# Fitting a helical minibinder to an ArsR-type protein

A cysteine, flanked by leucines and lysines, marked one end of a largely hydrophobic site on the target, a bacterial HTH arsR-type domain-containing protein. The binder was a 66-residue miniprotein with three helices.

Target sequence: MTKEFADLAKFLRVAGEDNRLKILCILKDGEHCVCEIVDNLDLPQNLISTHLKALKELKLVESRKEWKKVYYSVNKKTFKKYNSLLTNFLKNYE

Starting binder: DDDDEDEFDKMFPKILDYSPAVKEAAHLLEEIMKIGKNSKRRKRLIRILKELLKILQRIIKFFADD

Predicted complex (target, then binder):
């Protein structure tokens, strides 16, 4: 019961940060390396790397290494999980 | 490049409009967890939270699709 509330709250806290929302929007269309995300947002690379680490810790994004670059993408399974948690919350808690 | 940015630019303004609602929903969840189940305040906060979550569910589905 309260675990679902805690999971949802943590998701909203991490995903709700302005720059992390922007990063998720960039990644919606497909994989991007950090440099492409930097170019799109005009933010310092170390800040973007910190945001990507936070997103990855909650599995909101996933990464793969190819050659000398790390590519990030949205983890759709995680967002489907939170959509299901949200649907259950809207039905069951009053 | 410019064509791709047009779709992206349209999404950016909309997504940031939801940021305060996302933060408020997280805050309400945390407050609700502190309150006893029979409280009128808890019921009121859950009602407000549900309205926010209905709106935010659109964003979550957007990232879950495809």
């Amino acid at each position: 019961m309260t675990k679902e509330f805690a999971d949802l709250a943590k998701f909203l806290r991490v995903a709700g940060e302005d720059n992390r929302l922007k990063i998720l929007c960039i990644l919606k269309d497909g994989e991007h390396c950090v440099c492409e995300i930097v170019d799109n947002l005009d933010l310092p690379q170390n800040l973007i790397s910190t945001h990507l680490k936070a997103l990855k810790e909650l599995k909101l994004v996933e990464s793969r290494k190819e050659w000398k670059k790390v590519y990030y993408s949205v983890n759709k399974k995680t967002f489907k999980k939170y959509n299901s948690l949200l649907t259950n919350f809207l039905k069951n808690y009053e | 490049d410019d064509d791709d940015e047009d779709e992206f630019d349209k999404m950016f303004p909309k997504i940031l409009d939801y940021s305060p609602a996302v933060k408020e929903a997280a805050h309400l969840l945390e407050e609700i967890m502190k309150i006893g189940k029979n409280s009128k305040r808890r019921k009121r906060l859950i009602r407000i939270l549900k309205e926010l979550l209905k709106i935010l569910q659109r964003i979550i589905k957007f990232f879950a699709d495809d």

All structures and outcomes here are a model's predictions, plausible but never checked by measurement.

At the start, binder helix 1 touched the area around that cysteine, C25. Helix 2 ran along the target from F5 to C25, while helix 3 stretched from target Y93 past F79 to K28. Each trial applied its swaps to the best design so far.

## Trial 1: L29N + I60W

Binder L29 lay against target F5, L8 and A9, and I60 against target F11, F79 and N83. With both replaced, the design was predicted to bind far worse. N29 hydrogen-bonded to the backbone of F5 but left A9, and W60 reached target A15 but left N83. A polar amide among hydrophobic groups could have been costly, as could a bulky indole in a space suited to isoleucine.

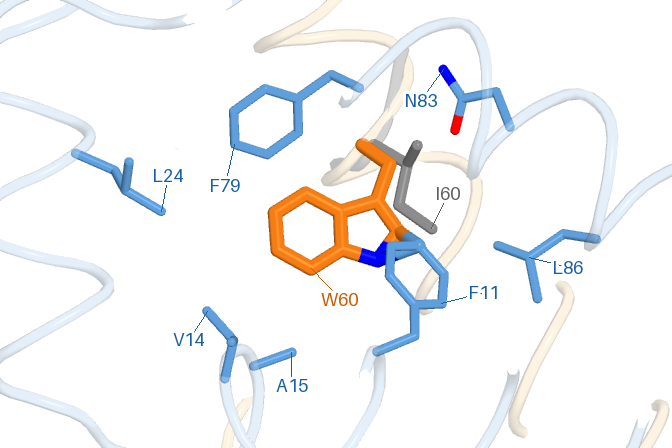
I60W near target F11, A15, F79 and N83, with the old side chain gray, the new one orange and target residues blue. Only one of the repeated predictions is pictured each time, with dashes for its possible hydrogen bonds; some don't hold up in repeat predictions, and the text doesn't count them.

## Trial 2: L53F + A64I

In helix 3, L53 rested on target L86 and F89, and A64 on target F79 and K80. The score scarcely moved. F53 additionally reached target L8 and L90, while I64 kept alanine's partners. Both positions apparently had room for larger hydrophobic groups, without evident benefit.

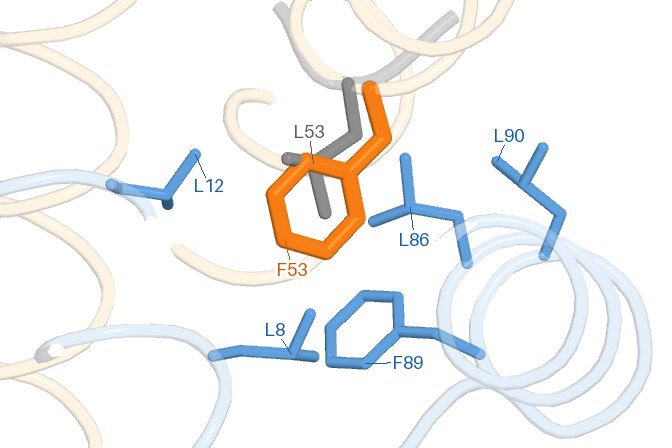
L53F beside target L8, L86, F89 and L90.

## Trial 3: Q57L + F63L

Binder Q57 hydrogen-bonded to target N83 and T87, and F63 nestled among target L24, C25, K28, V74 and F79. The modelled interface deteriorated. L57 touched target L86 but could form no side-chain hydrogen bonds, and L63 retained only L24 and F79. Lost polar pairing, a less completely filled pocket, or both may have been responsible.

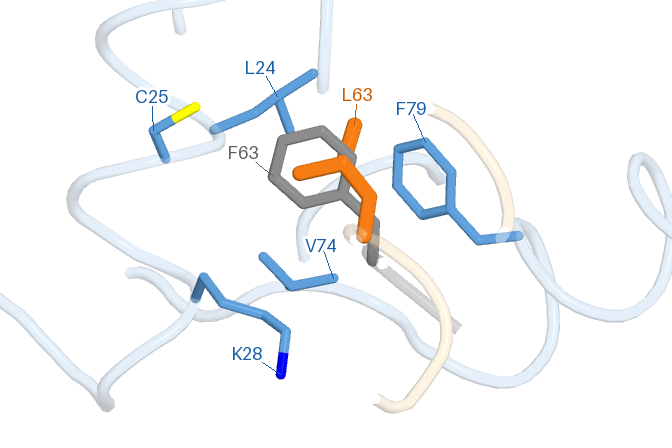
F63L among target L24, C25, K28, V74 and F79.

## Trial 4: F12L + I46N

F12, in helix 1, covered target K22 and C25, whereas I46, in helix 3, only grazed target Y93. This design was inferior by the score. L12 kept the same partners, and N46 had no stable contact. Less hydrophobic surface, or asparagine's poor fit to helices, might explain the decline, but the contacts said little.

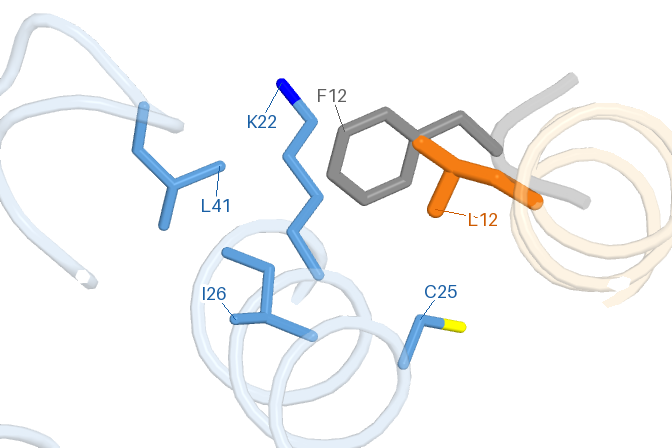
F12L next to target K22, C25 and I26.

## Trial 5: L49I + L53P

Binder L49 and L53, a helical turn apart, both leaned on target F89, and L53 also met target L86. Predicted binding became far worse. The model could no longer place the binder with confidence, so no new contacts could be assigned. Proline lacks the backbone NH that a helix needs and probably disrupted helix 3, though the β-branched isoleucine may have contributed.

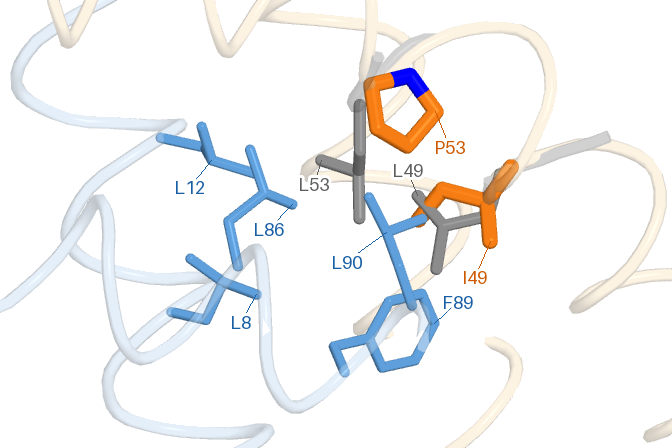
L53P and L49I with target L86, F89 and L90.

## Trial 6: I46L + K50Y

Binder I46 brushed target Y93. K50 lay along target F89, L90 and Y93, hydrogen-bonding to the backbone of the last two. The modelled interface was about as good as before. L46 settled against target F5 and Y93, and Y50 met target L90, Y93 and E94 without the hydrogen bonds. New packing may have offset the lost polar interactions.

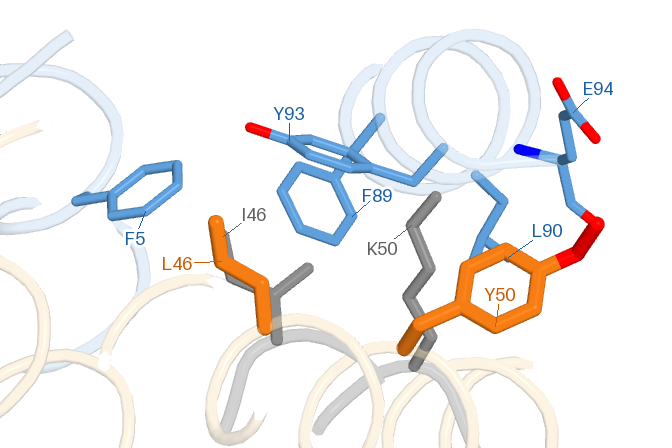
K50Y and I46L near target F5, L90, Y93 and E94.

## Trial 7: R42T + K50R

R42, in helix 3, made only glancing contact with target F5, while K50 bonded to the backbone of target L90 and Y93. The new design was predicted to bind better, and both swaps were carried forward. T42 made no lasting contact. R50 kept the bond to L90 and lay against target L90, Y93 and E94. Arginine's long, flat, positively charged side chain plausibly suited this aromatic and acidic end of the target, although this trial could not separate the swaps.

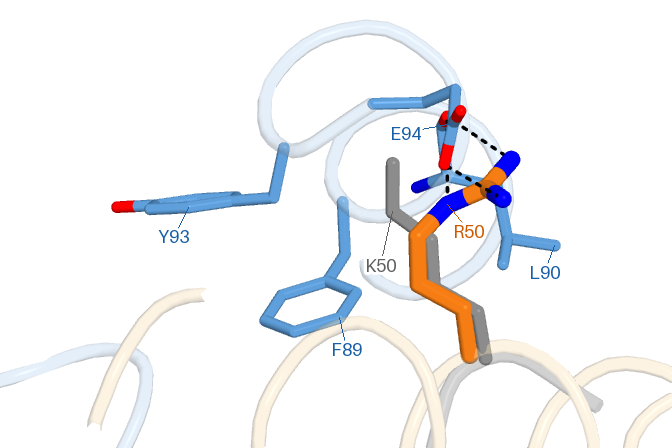
K50R beside target L90, Y93 and E94.

## Trial 8: E7D + R50K

Binder E7, in helix 1, had no regular partner, and R50 touched target L90, Y93 and E94. The result was inferior by the score. D7 also stayed clear of the target, while K50 recovered its original contacts and left E94. Because T42 was still present, this pointed to arginine as the source of the preceding gain, provided that E7D was harmless.

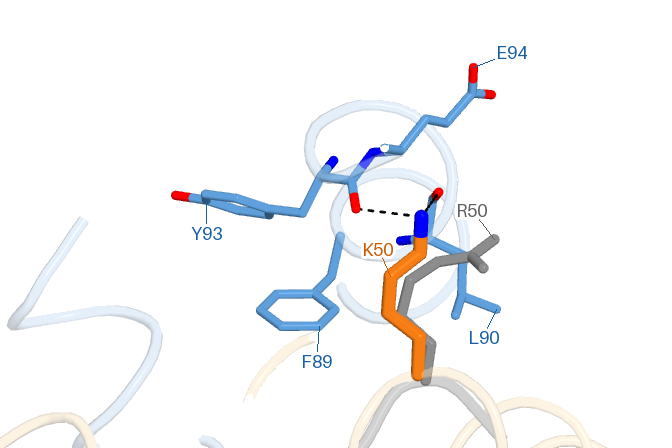
R50K with target F89, L90, Y93 and E94.

## Trial 9: R50Y + L53F

Binder R50 bonded to the backbone of target L90, and L53 now touched target L8 as well as L86 and F89. Predicted binding was essentially unchanged. Y50 lay on target F89, L90 and Y93, and F53 kept leucine's partners. Neither a positive charge at position 50 nor contact with target E94 therefore seemed essential. The contacts did not explain why designs with tyrosine matched both the lysine and the arginine versions.

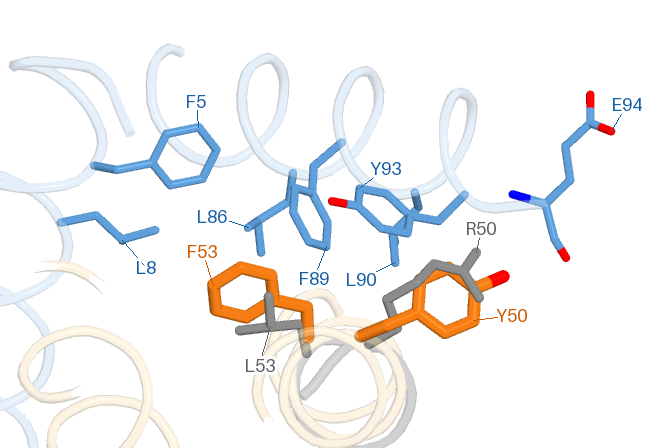
L53F and R50Y among target L8, L86, F89, L90 and Y93.

## Trial 10: R50M + I60A

Binder R50 sat by target L90, Y93 and E94, while I60 was surrounded by target F11, F79, Y82, N83 and L86. The modelled interface deteriorated sharply. M50 still touched L90 and Y93 but made no hydrogen bond, and A60 reached only N83. Since tyrosine had been tolerated at position 50 without that bond, the emptied space at position 60 was the likelier cause.

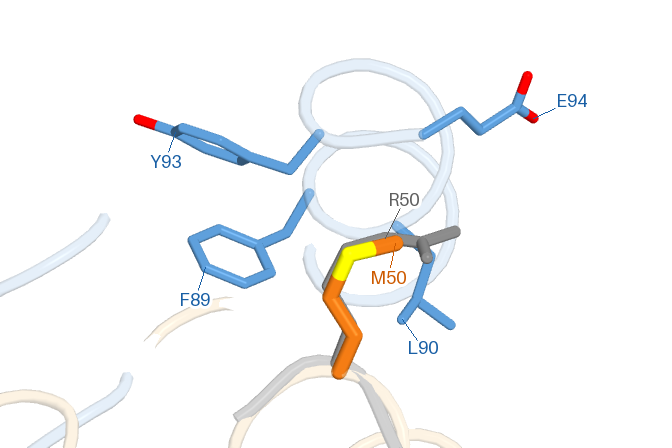
R50M near target L90, Y93 and E94.

## Trial 11: V22F + T42W

V22, in helix 2, faced target L12 and G16, and T42 had no steady partner. This pair proved far superior by the score, and both swaps entered the best design so far. F22 kept valine's contacts and extended to target L21, while W42 lay against target Y93. Glycine has no side chain, so G16 probably left a hollow that a phenyl ring filled better than valine. Tryptophan added aromatic packing at the edge of the site. How the gain divided between them remained unknown.

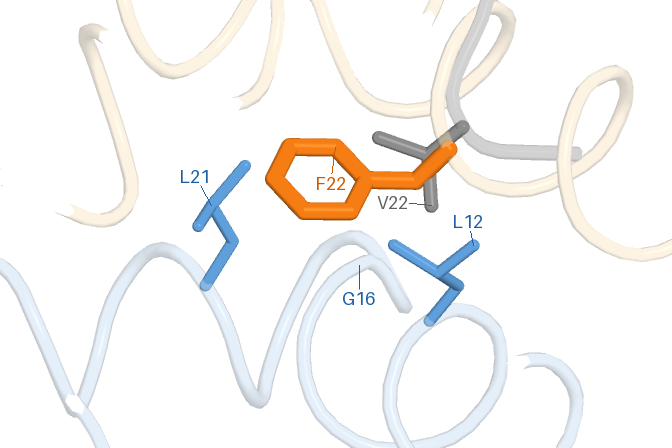
V22F against target L12, G16 and L21.

## Trial 12: K61E + F63N

Near the binder's C-terminus, K61 touched target N83, and F63 occupied the pocket between target C25 and F79. The variant was predicted to bind much worse. The binder shifted, E61 lost steady contact, and N63 touched only target K28. Even the distant R50 lost its bonds to the target backbone. A small polar residue probably could not anchor this pocket, though the charge reversal may also have mattered.

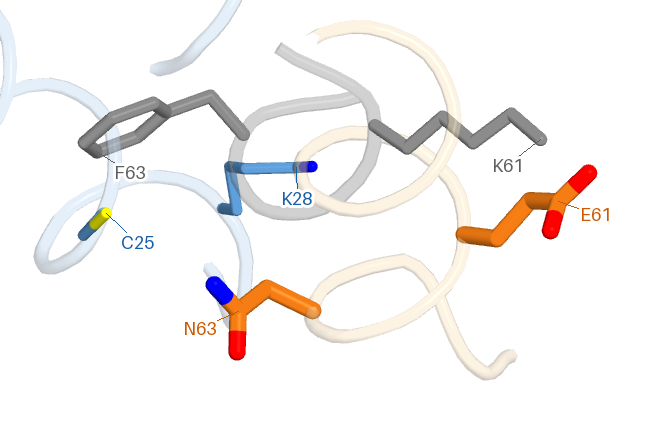
F63N and K61E near target C25 and K28, with the old binder laid onto the new pose.

## Trial 13: L16P + I60V

L16, early in helix 2, rested on target L21 and K22, and I60 on target F11, F79, N83 and L86. By the score, the outcome was far inferior. P16 kept leucine's partners and added target C25, but V60 touched only target F79 and K80. Valine may have been too short to reach F11 and L86, and proline may have strained its helix.

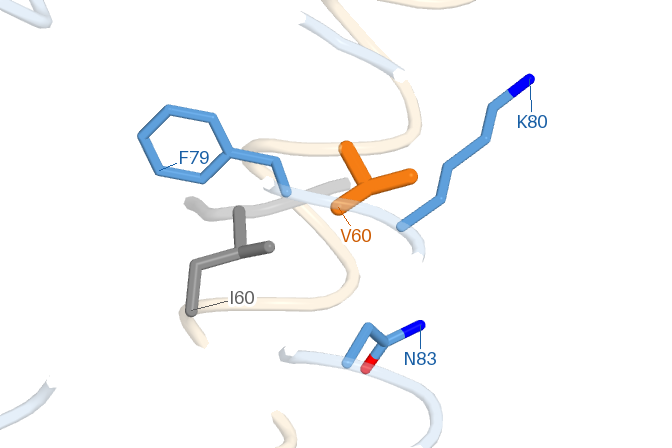
I60V near target F79, K80 and N83, with the old binder laid onto the new pose.

## Trial 14: I15Y + F63W

I15, in helix 2, lay on target L21 and C25, and F63 met the same cysteine from its pocket. The modelled interface deteriorated greatly. Y15 scarcely reached L21. W63 hydrogen-bonded to the backbone of target K28 and touched target V74, K76 and F79, but left L24 and C25. The larger rings seemed unable to fit where their predecessors had, and new hydrogen bonds did not compensate.

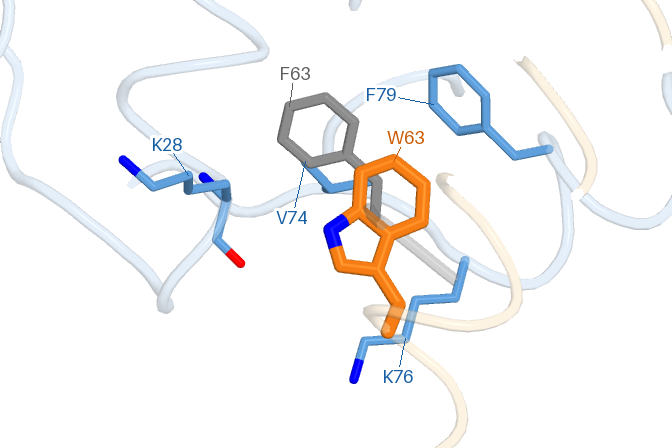
F63W beside target K28, V74, K76 and F79, with the old binder laid onto the new pose.

## Trial 15: Q57Y + A64Y

Binder Q57 hydrogen-bonded to target N83 and T87, and A64 sat against target F79 and K80. The design was predicted to bind about equally well. Y57 lost the bond to T87 but lay on target N83 and L86. Y64 spread across target K76, F79, K80 and N83, hydrogen-bonding to the last. These gains may have balanced losses nearby, since binder I60 slipped away from target F79 and L86.

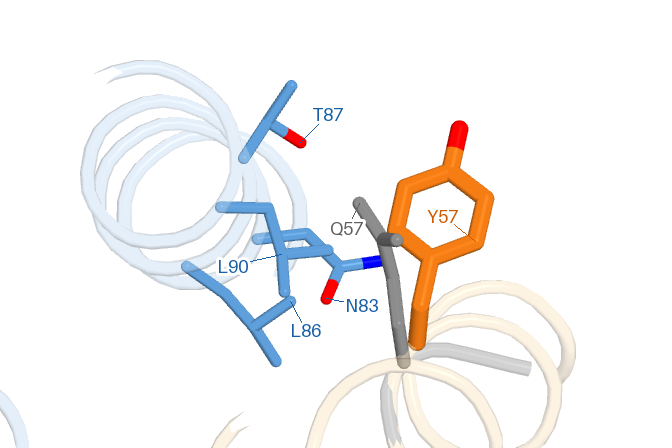
Q57Y alongside target N83, L86 and T87.

## Trial 16: I60V + F63L

Binder I60 and F63 shared target F79, with I60 also reaching target F11 and L86, and F63 target L24 and C25. The pair was markedly inferior by the score. V60 lost F11 and L86, while L63 lost L24 and C25 and moved toward target K76. Both swaps preserved hydrophobic character, which suggested that size and shape mattered here too.

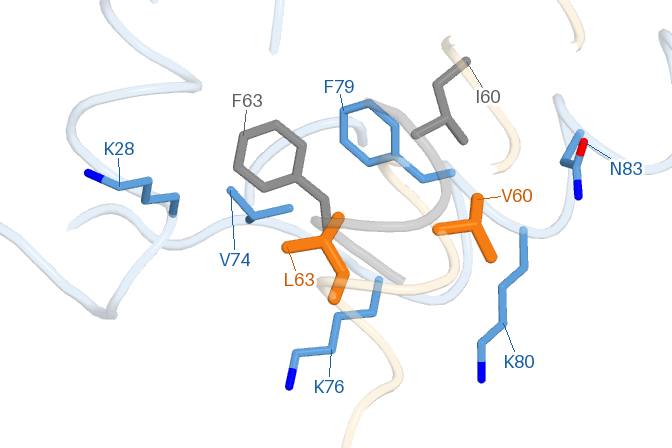
F63L and I60V near target V74, K76, F79, K80 and N83, with the old binder laid onto the new pose.

## Trial 17: F22Y + A26G

In helix 2, F22 covered target L12, G16 and L21, and A26 touched target A9 and R13. Predicted binding was far worse. Y22 kept those partners and added target A15, whereas G26 made only faint contact. A hydroxyl in a hydrophobic hollow could have been costly, as could glycine's missing methyl group and tendency to loosen helices.

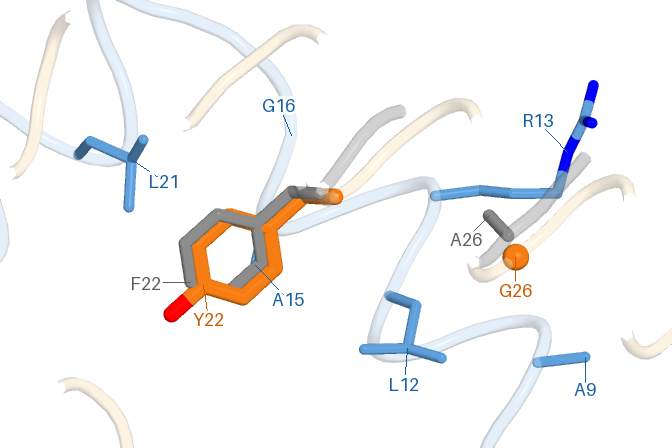
F22Y and A26G with target A9, L12, R13, A15, G16 and L21.

## What the predictions favored

The best design overall came from trial 11. It differed from the start by V22F + R42W + K50R, had a confidently modelled interface, and was predicted to bind far better.

Final binder: DDDDEDEFDKMFPKILDYSPAFKEAAHLLEEIMKIGKNSKRWKRLIRILRELLKILQRIIKFFADD

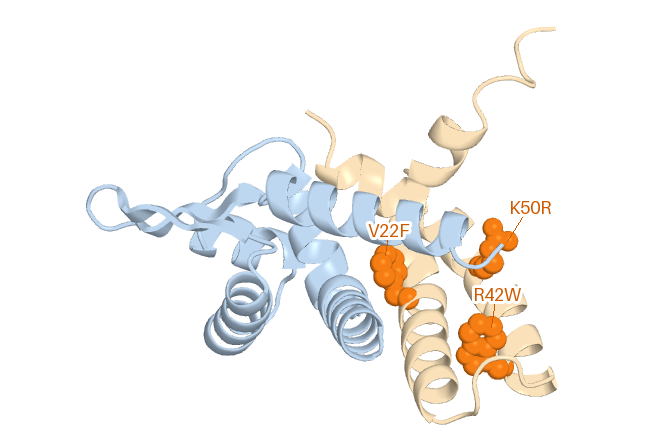
The whole final complex, with the target pale blue, the binder pale orange and side chains that differ from the start as orange spheres.

Because swaps came in pairs, preferences at single positions remained inferences. On helix 3, the predictions favored isoleucine at 60 against target F11, F79 and L86, and phenylalanine at 63 beside target L24, C25 and V74. Every design that altered either fared worse, whether the replacement was larger or smaller. On helix 2, they favored phenylalanine at 22 over target G16, supported by hydrophobic I15, L16, A26 and L29.

Near target Y93, the preferred binder combination was tryptophan at 42 with arginine at 50, where tyrosine also appeared acceptable. Polar links accompanied this packing: binder S19 to target D18, binder E30 to target R13, and binder Q57 to target N83 and T87. Binder positions 53 and 64 accepted larger side chains, and 57 accepted tyrosine, without a net gain.

The predictions argued against proline or glycine within the helices, polar groups in hydrophobic pockets, and resizing side chains that already fitted closely.